The target was the lipoprotein SmpA/OmlA domain-containing protein from Nitrospiraceae.

Target sequence: MDEFEAGIGQLTQDDLIRQFGYPQRLKKLPTGSEVWDYEFLAGNSRCVGYRVYFDENRRSQRWEPQGCRSDR

Starting nanobody, numbered sequentially rather than by an antibody scheme: QVQLQESGGGLVQAGGSLRLSCAASGSSISNLGVGWYRQAPGKQREFVAISLILGTNVAGSVKGRFTISRDNAKNTVYLQMNSLEPEDTAVYYCNVYPSSSDYWGQGTQVTVSA

Modelled complex:
Amino acid sequence: MDEFEAGIGQLTQDDLIRQFGYPQRLKKLPTGSEVWDYEFLAGNSRCVGYRVYFDENRRSQRWEPQGCRSDR
Amino acid sequence: QVQLQESGGGLVQAGGSLRLSCAASGSSISNLGVGWYRQAPGKQREFVAISLILGTNVAGSVKGRFTISRDNAKNTVYLQMNSLEPEDTAVYYCNVYPSSSDYWGQGTQVTVSA
Repeated sequence: MDEFEAGIGQLTQDDLIRQFGYPQRLKKLPTGSEVWDYEFLAGNSRCVGYRVYFDENRRSQRWEPQGCRSDR
Repeated sequence: QVQLQESGGGLVQAGGSLRLSCAASGSSISNLGVGWYRQAPGKQREFVAISLILGTNVAGSVKGRFTISRDNAKNTVYLQMNSLEPEDTAVYYCNVYPSSSDYWGQGTQVTVSA
């Protein structure tokens, strides 16, 4: 399990910002909550992207793979 | 228990470069994330860059100027800072991820003059 994935379910939005900075992208849902996209560059120029979903208390709830917007 | 020591700060003119070091002892960092953070006077500590096993991320404000790297054989993480701006003036700290405490070292001062 990757280090970032292990934090999902435990870290809040504030925790994520403190440890990993602001997401590369964020989107507000109609419910008022946010969906955050994080990208990490691997040593061989690969990009690992995560879309993170939050519960009502701004705690990370789950993640799914998200294509990186490399070159953009 | 891992102990971290920051070094490499100093006074530099805008446009200049510095390389910070985060030397670890007590435990290997090869299975840990190591991040750099900074705090300017009167501001909250902010994220600068992190090196995870899966890859790296840098704050948008320093993307393209700062590069994080690690040397597991020396148990050390580096922050290469290029094209420095006065706004980069701060005390720079490193810390491991995951961390079980909010304990921070003394950091290393970086001062960028116009």

Every structure and effect described here was predicted, and none rests on a binding measurement.

## Step 1: I53S

The substitution I53S, in CDR2, ranked higher than the starting design and became the parent. Ile53 had rested against target Glu3 and hydrogen-bonded to it through the backbone. Serine kept that bond and added one from its hydroxyl, which probably suited the charged neighbour better than a hydrocarbon did. The gain came even though binder Gly33 and Tyr97 lost their bonds to Glu3.

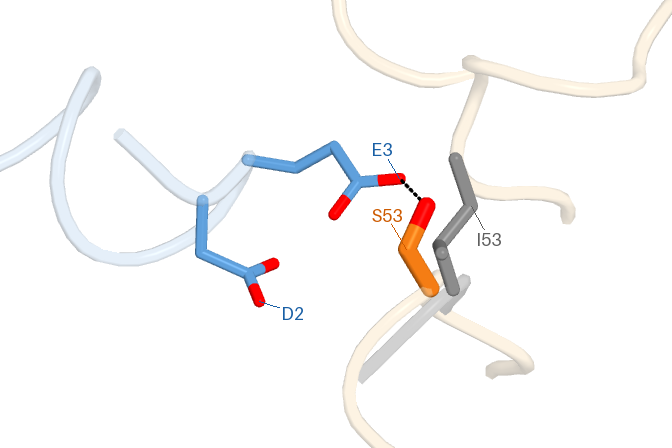
I53S beside target Asp2 and Glu3, with the old side chain gray, the new one orange and target residues blue. Throughout, dashed lines are the polar contacts of just the one model drawn; a bond that most other predictions lack is treated as absent in the text.

## Step 2: L52P and S53Y

Pairing L52P with S53Y in CDR2 made the modelled interaction far weaker. In the parent, Leu52 lay against target Glu3, Phe20 and Phe40, while Ser53 bonded to Glu3. The variant could not be placed reliably. Proline may have distorted the loop, or tyrosine may have been too bulky.

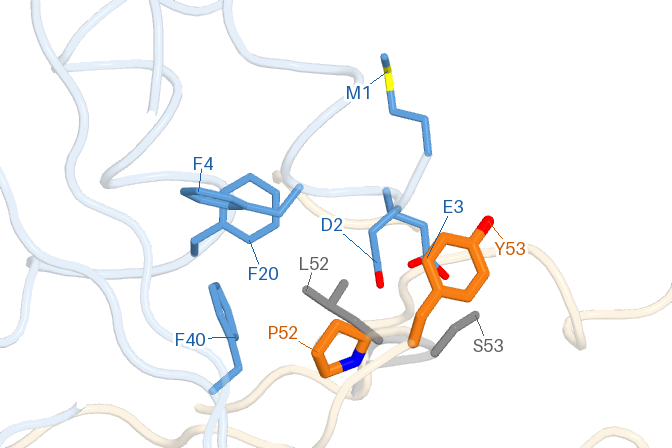
L52P and S53Y laid onto the parent's pose, near target Glu3, Phe20 and Phe40.

## Step 3: L54Y and D102N

The predicted effect of L54Y in CDR2 with D102N in CDR3 was positive, and both were carried forward. Tyr54 preserved leucine's packing with target Asp2, Phe40, Val48 and Tyr50, and added hydrogen bonds to Tyr50 and the Phe4 backbone. Binder Tyr97 gained a bond to the backbone of target Gly7, while binder Leu52 lost touch with target Phe20.

Neither residue at position 102 made a lasting contact at this stage. The new bonds suggested a benefit from tyrosine, but removing a negative charge could also have mattered.

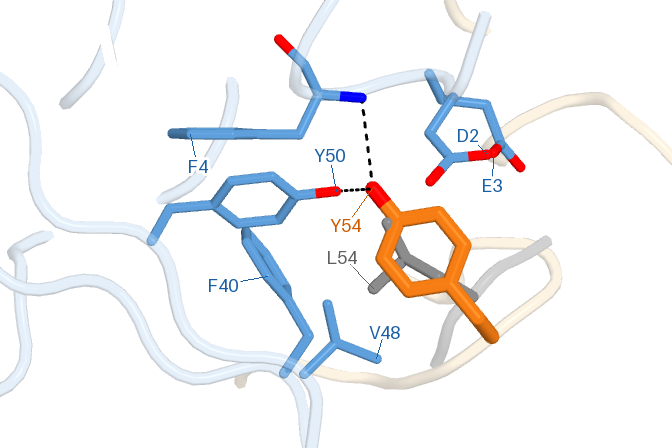
L54Y among target Asp2, Phe4, Phe40, Val48 and Tyr50.

## Step 4: N31G and T56V

Combining N31G in CDR1 with T56V in CDR2 left the ranking essentially unchanged, and the parent was retained. Position 31 only grazed target Glu3, before and after. Valine gave up threonine's side-chain bond to the backbone of target Leu41, but the bond between the two backbones survived. The hydroxyl thus appeared dispensable.

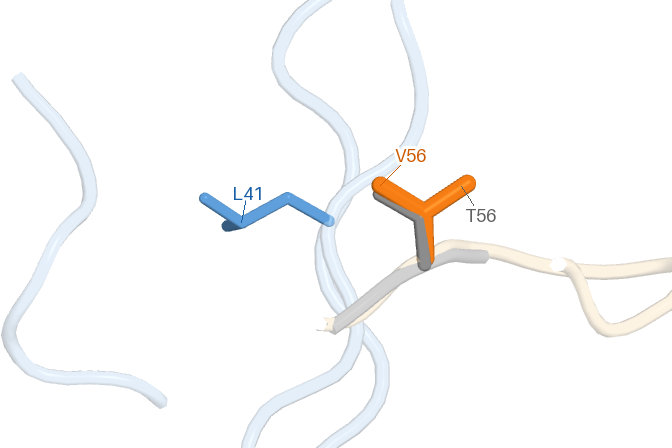
T56V next to target Leu41.

## Step 5: L52Y

With L52Y alone, the design ranked far lower. The parent's leucine fitted against target Glu3 and Phe40, whereas the tyrosine variant had no dependable binding geometry. A plausible reading is that this space could not accommodate a long, rigid ring with a polar tip.

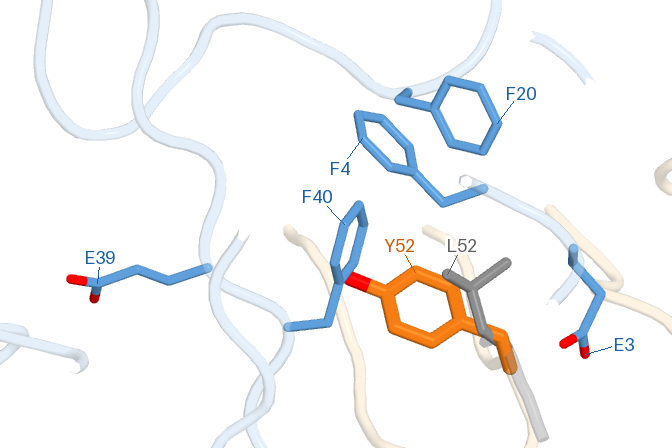
L52Y overlaid on the parent's pose, with target Glu3, Phe20 and Phe40.

## Step 6: T56V and P98R

When T56V was joined by P98R in CDR3, the modelled interaction got stronger, and this variant became the parent. Val56 again kept only the backbone bond to target Leu41. Pro98 had touched target Glu3, but arginine found no steady partner.

The gains lay elsewhere. Binder Leu52 recovered its contact with target Phe20, binder Asn57 bonded to the backbone of target Tyr22, and binder Asn95 bonded to target Gln19. The bonds from Tyr54 and Tyr97 to the target backbone disappeared. Replacing proline may have let CDR3 settle differently, although neither substitution was tested alone.

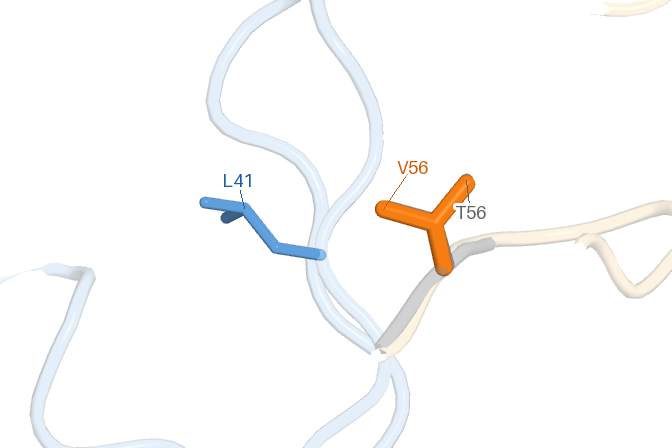
T56V and the adjacent target residue Leu41.

## Step 7: Y54R

Y54R had a strongly negative predicted effect. Tyrosine had covered target Phe40, Val48 and Tyr50 and hydrogen-bonded to the last of these. Arginine touched only target Met1 and Val48, and the binder's framework residue Tyr37 stopped packing against target Gln19. A flexible, charged chain was apparently a poor replacement for a ring on this largely aromatic patch.

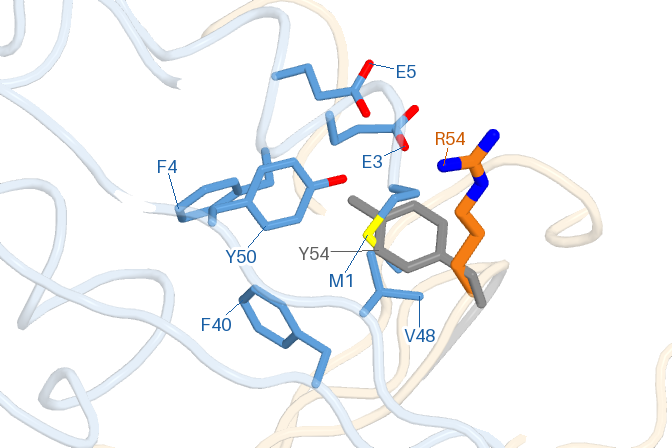
Y54R with target Met1, Phe40, Val48 and Tyr50.

## Step 8: Y54N and Y97H

A variant carrying Y54N and Y97H ranked far lower than the parent. Its position on the target was uncertain. The pair shrank two packing residues at once: Tyr54 in CDR2, beside target Phe40, Val48 and Tyr50, and Tyr97 in CDR3, beside target Gln19 and Phe20. Loss of nonpolar surface at either site could have been responsible.

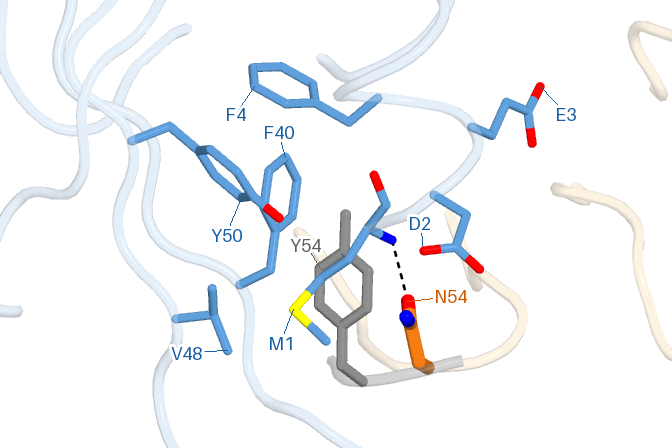
Y54N near target Phe40, Val48 and Tyr50.

## Step 9: N31P and S53K

The modelled interaction became much weaker with N31P and S53K. Position 31 lost its marginal contact with target Glu3, and Lys53 kept neither of serine's bonds to that residue. Binder Leu52 also left Glu3, while Tyr54 lost its packing with target Phe40 and its bond to target Tyr50. Lysine near glutamate might suggest a salt bridge, but opposite charges also need suitable geometry, and none formed. Proline may have shared in the damage.

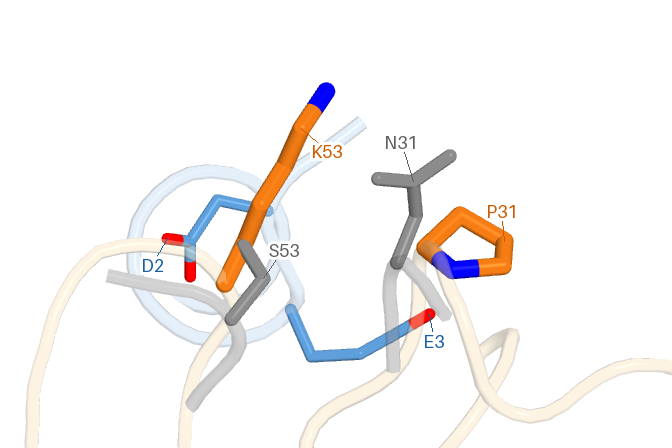
S53K and N31P with target Asp2 and Glu3.

## Step 10: V56T and N102D

Restoring two starting residues through V56T and N102D gave a large negative predicted effect. Threonine regained its extra bond to target Leu41. In the current parent, however, Asn102 hydrogen-bonded to target Gln19, whereas aspartate merely brushed target Arg18. Binder Tyr37 and Asn95 also lost bonds to Gln19, and Tyr37 its packing there. Disruption of this network was the likelier cause, since an amide can donate hydrogen bonds and a carboxylate cannot, but the two substitutions were not separated.

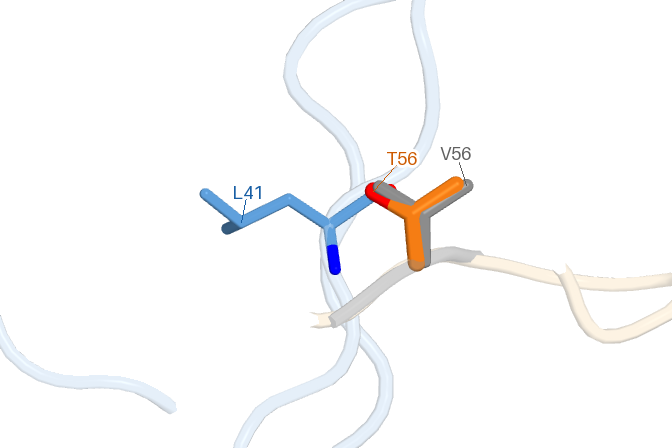
V56T alongside target Leu41.

## Step 11: N102K

On its own, N102K ranked lower. Lysine made no persistent contact, and the side chain of target Gln19 lost its bonds to binder positions 37, 95 and 102. A regained bond from Tyr97 to the backbone of target Gly7 did not compensate. The network had now come apart with either charge at position 102, suggesting that the small neutral amide was what fitted.

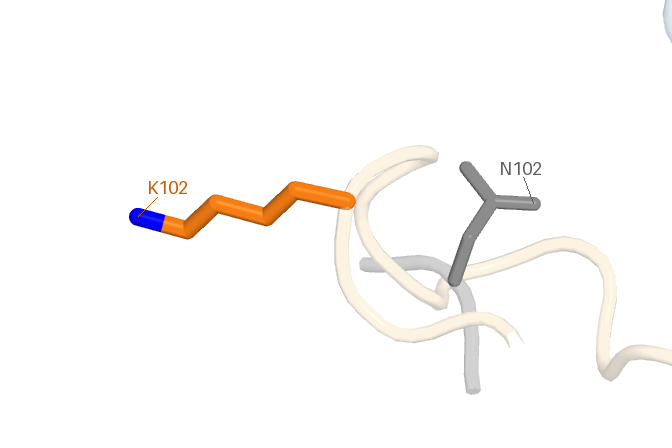
N102K with the parent laid onto the new pose and no target residue close enough to draw.

## Step 12: V56L and S100D

V56L in CDR2 and S100D in CDR3 together weakened the modelled interaction sharply. In the parent, Val56 shared a backbone bond with target Leu41, and Ser100 just reached target Gln10. No trustworthy complex emerged for the variant. Those modest contacts did not explain so large a loss.

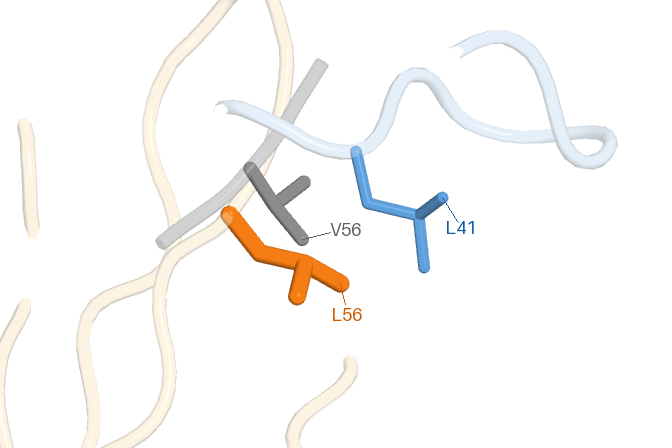
V56L beside target Leu41.

## Step 13: N57R

The CDR2 substitution N57R ranked far lower. Asn57 had hydrogen-bonded to target Gln24 and the backbones of target Phe20 and Tyr22, while leaning on Phe40. With arginine, the binder had no well-defined placement. The longer chain probably could not present its polar groups where the compact amide had held them.

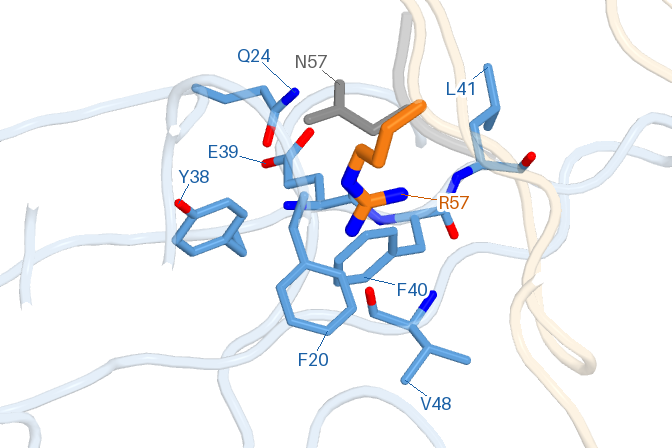
N57R superimposed on the parent's pose, among target Phe20, Gln24 and Phe40.

## Step 14: G33P and N102D

For G33P in CDR1 combined with N102D, the predicted effect was strongly negative. Gly33 had only skimmed target Glu3, and Asn102 had bonded to target Gln19; the variant's contacts could not be assigned with confidence. Aspartate may again have disturbed the Gln19 network, and exchanging the most flexible residue for the most constrained could have strained the backbone.

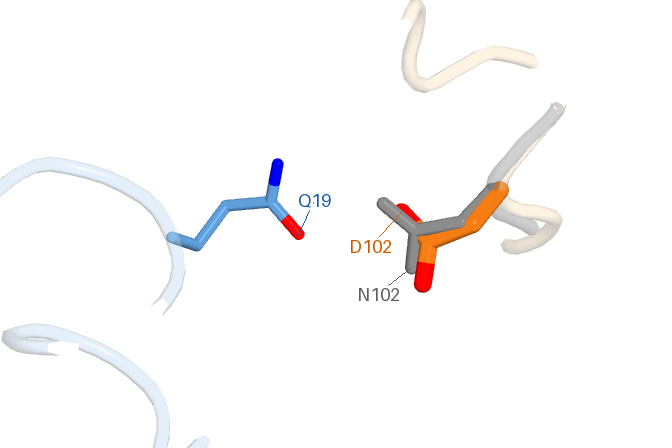
N102D laid onto the parent's pose, with target Gln19.

## Step 15: G55D and Y97S

Introducing G55D in CDR2 along with Y97S produced a design that ranked far lower. No reliable complex was obtained. Gly55 had sat at the edge of target Phe40, Leu41 and Ala42, a nonpolar setting that might disfavor a carboxylate. Serine, meanwhile, was probably too small to replace the ring of Tyr97 against target Gln19 and Phe20.

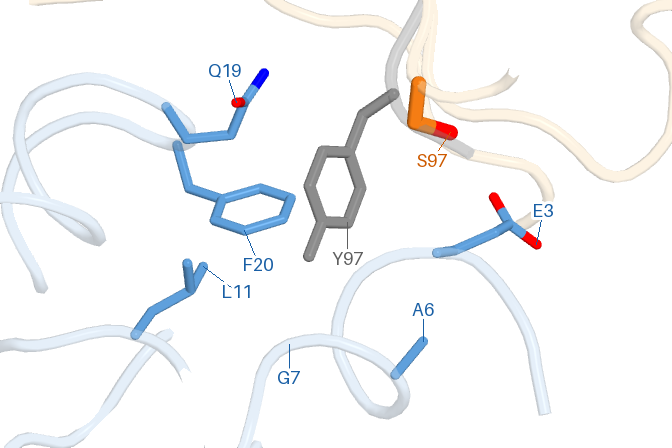
Y97S overlaid on the parent's pose, near target Leu11, Gln19 and Phe20.

## Step 16: N95H

N95H, in CDR3, made the modelled interaction far weaker. Asparagine had bonded to target Gln19, but histidine held no steady contact. Binder Tyr37 and Asn102 lost their bonds to the same side chain, and Tyr97 no longer lay against it. These contacts seemed interdependent, so that one ill-fitting ring could unsettle the group.

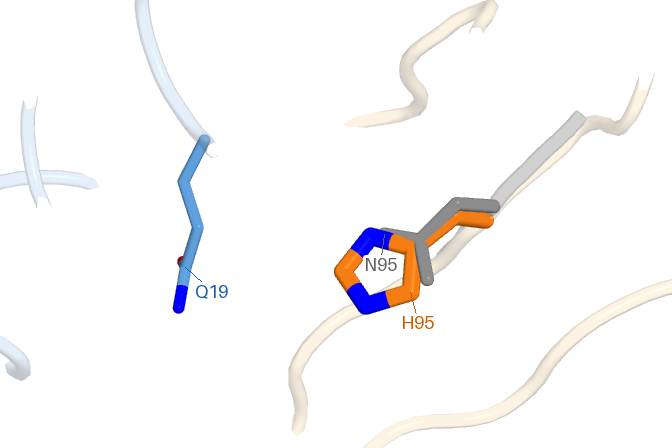
N95H next to target Gln19.

## Step 17: L52N and S100N

The pair L52N and S100N ranked far below the parent. The variant's orientation was unresolved. Asparagine is close to leucine in size but polar, and probably a poor partner for target Phe20 and Phe40. Ser100 had made only a glancing contact with target Gln10, although a cost from changing it could not be excluded.

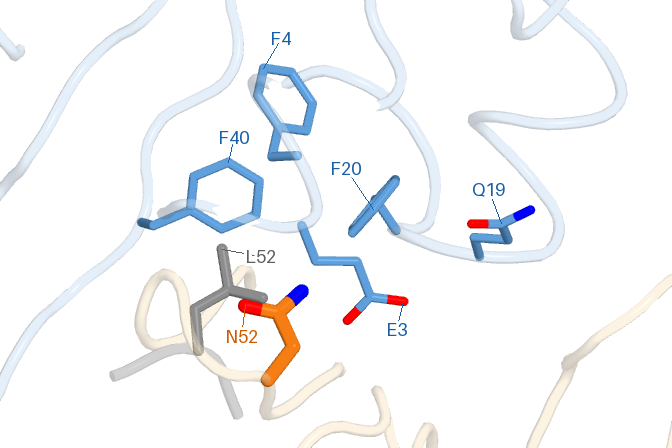
L52N with target Glu3, Phe20 and Phe40.

## Step 18: L52E and V56A

L52E with V56A had a large negative predicted effect. The variant found no convincing fit. Glutamate would have put a negative charge where leucine had met target Glu3, Phe20 and Phe40, inviting repulsion from the first and offering little to the rings. Alanine could in principle keep the backbone bond to target Leu41, but its own effect was unknown.

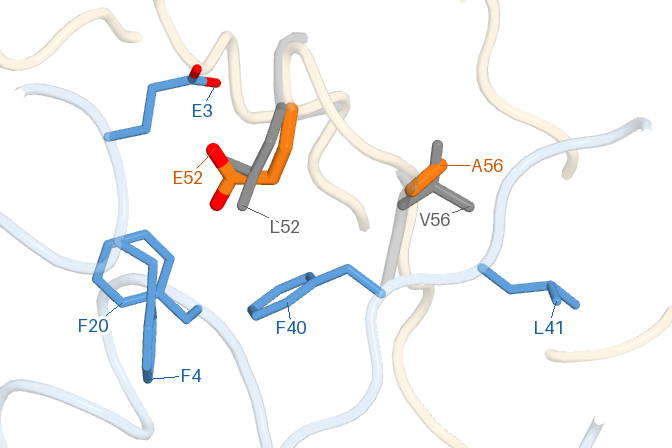
L52E and V56A superimposed on the parent's pose, with target Glu3, Phe20, Phe40 and Leu41.

## The final design

The best design was the parent established in step 6. It carried I53S, L54Y, T56V, P98R and D102N, ranked far higher than the starting nanobody, and had a confidently predicted interface.

Final sequence: QVQLQESGGGLVQAGGSLRLSCAASGSSISNLGVGWYRQAPGKQREFVAISLSYGVNVAGSVKGRFTISRDNAKNTVYLQMNSLEPEDTAVYYCNVYRSSSNYWGQGTQVTVSA

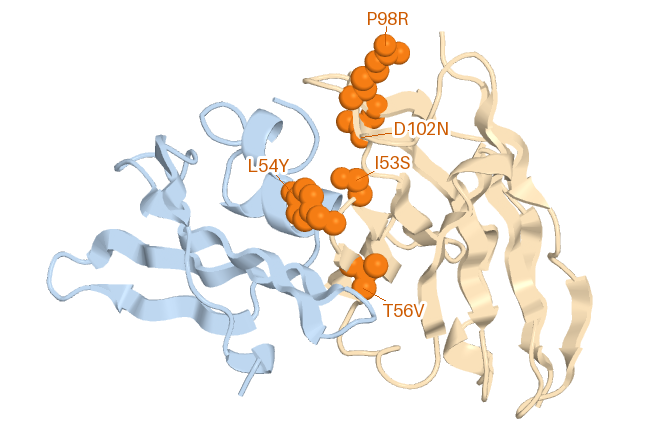
The whole final complex, with the target pale blue, the binder pale orange and side chains that differ from the start shown as orange spheres.

The predictions favored nonpolar packing around the target's aromatic residues. Binder Leu52 met target Phe20 and Phe40, while Phe47, Ile50 and Tyr97 of the binder also covered Phe20. At position 54, the preferred residue was tyrosine, which could lie against target Phe40, Val48 and Tyr50 and also offer a hydrogen bond.

Around this packing, they favored neutral hydrogen-bonding groups: Ser53 for target Glu3, Asn57 for target Gln24 and the nearby backbone, and Asn95 and Asn102, together with framework Tyr37, for target Gln19. Position 56 held target Leu41 through its backbone and did not appear to need a hydroxyl.

By the same predictions, the clearest things to avoid were a bulky ring at binder position 52, long positive side chains at 54, 57 or 102, and histidine at 95. Paired substitutions argued, less directly, against proline or polar residues at 52, large residues at 53, smaller replacements for Tyr97, and aspartate at 102.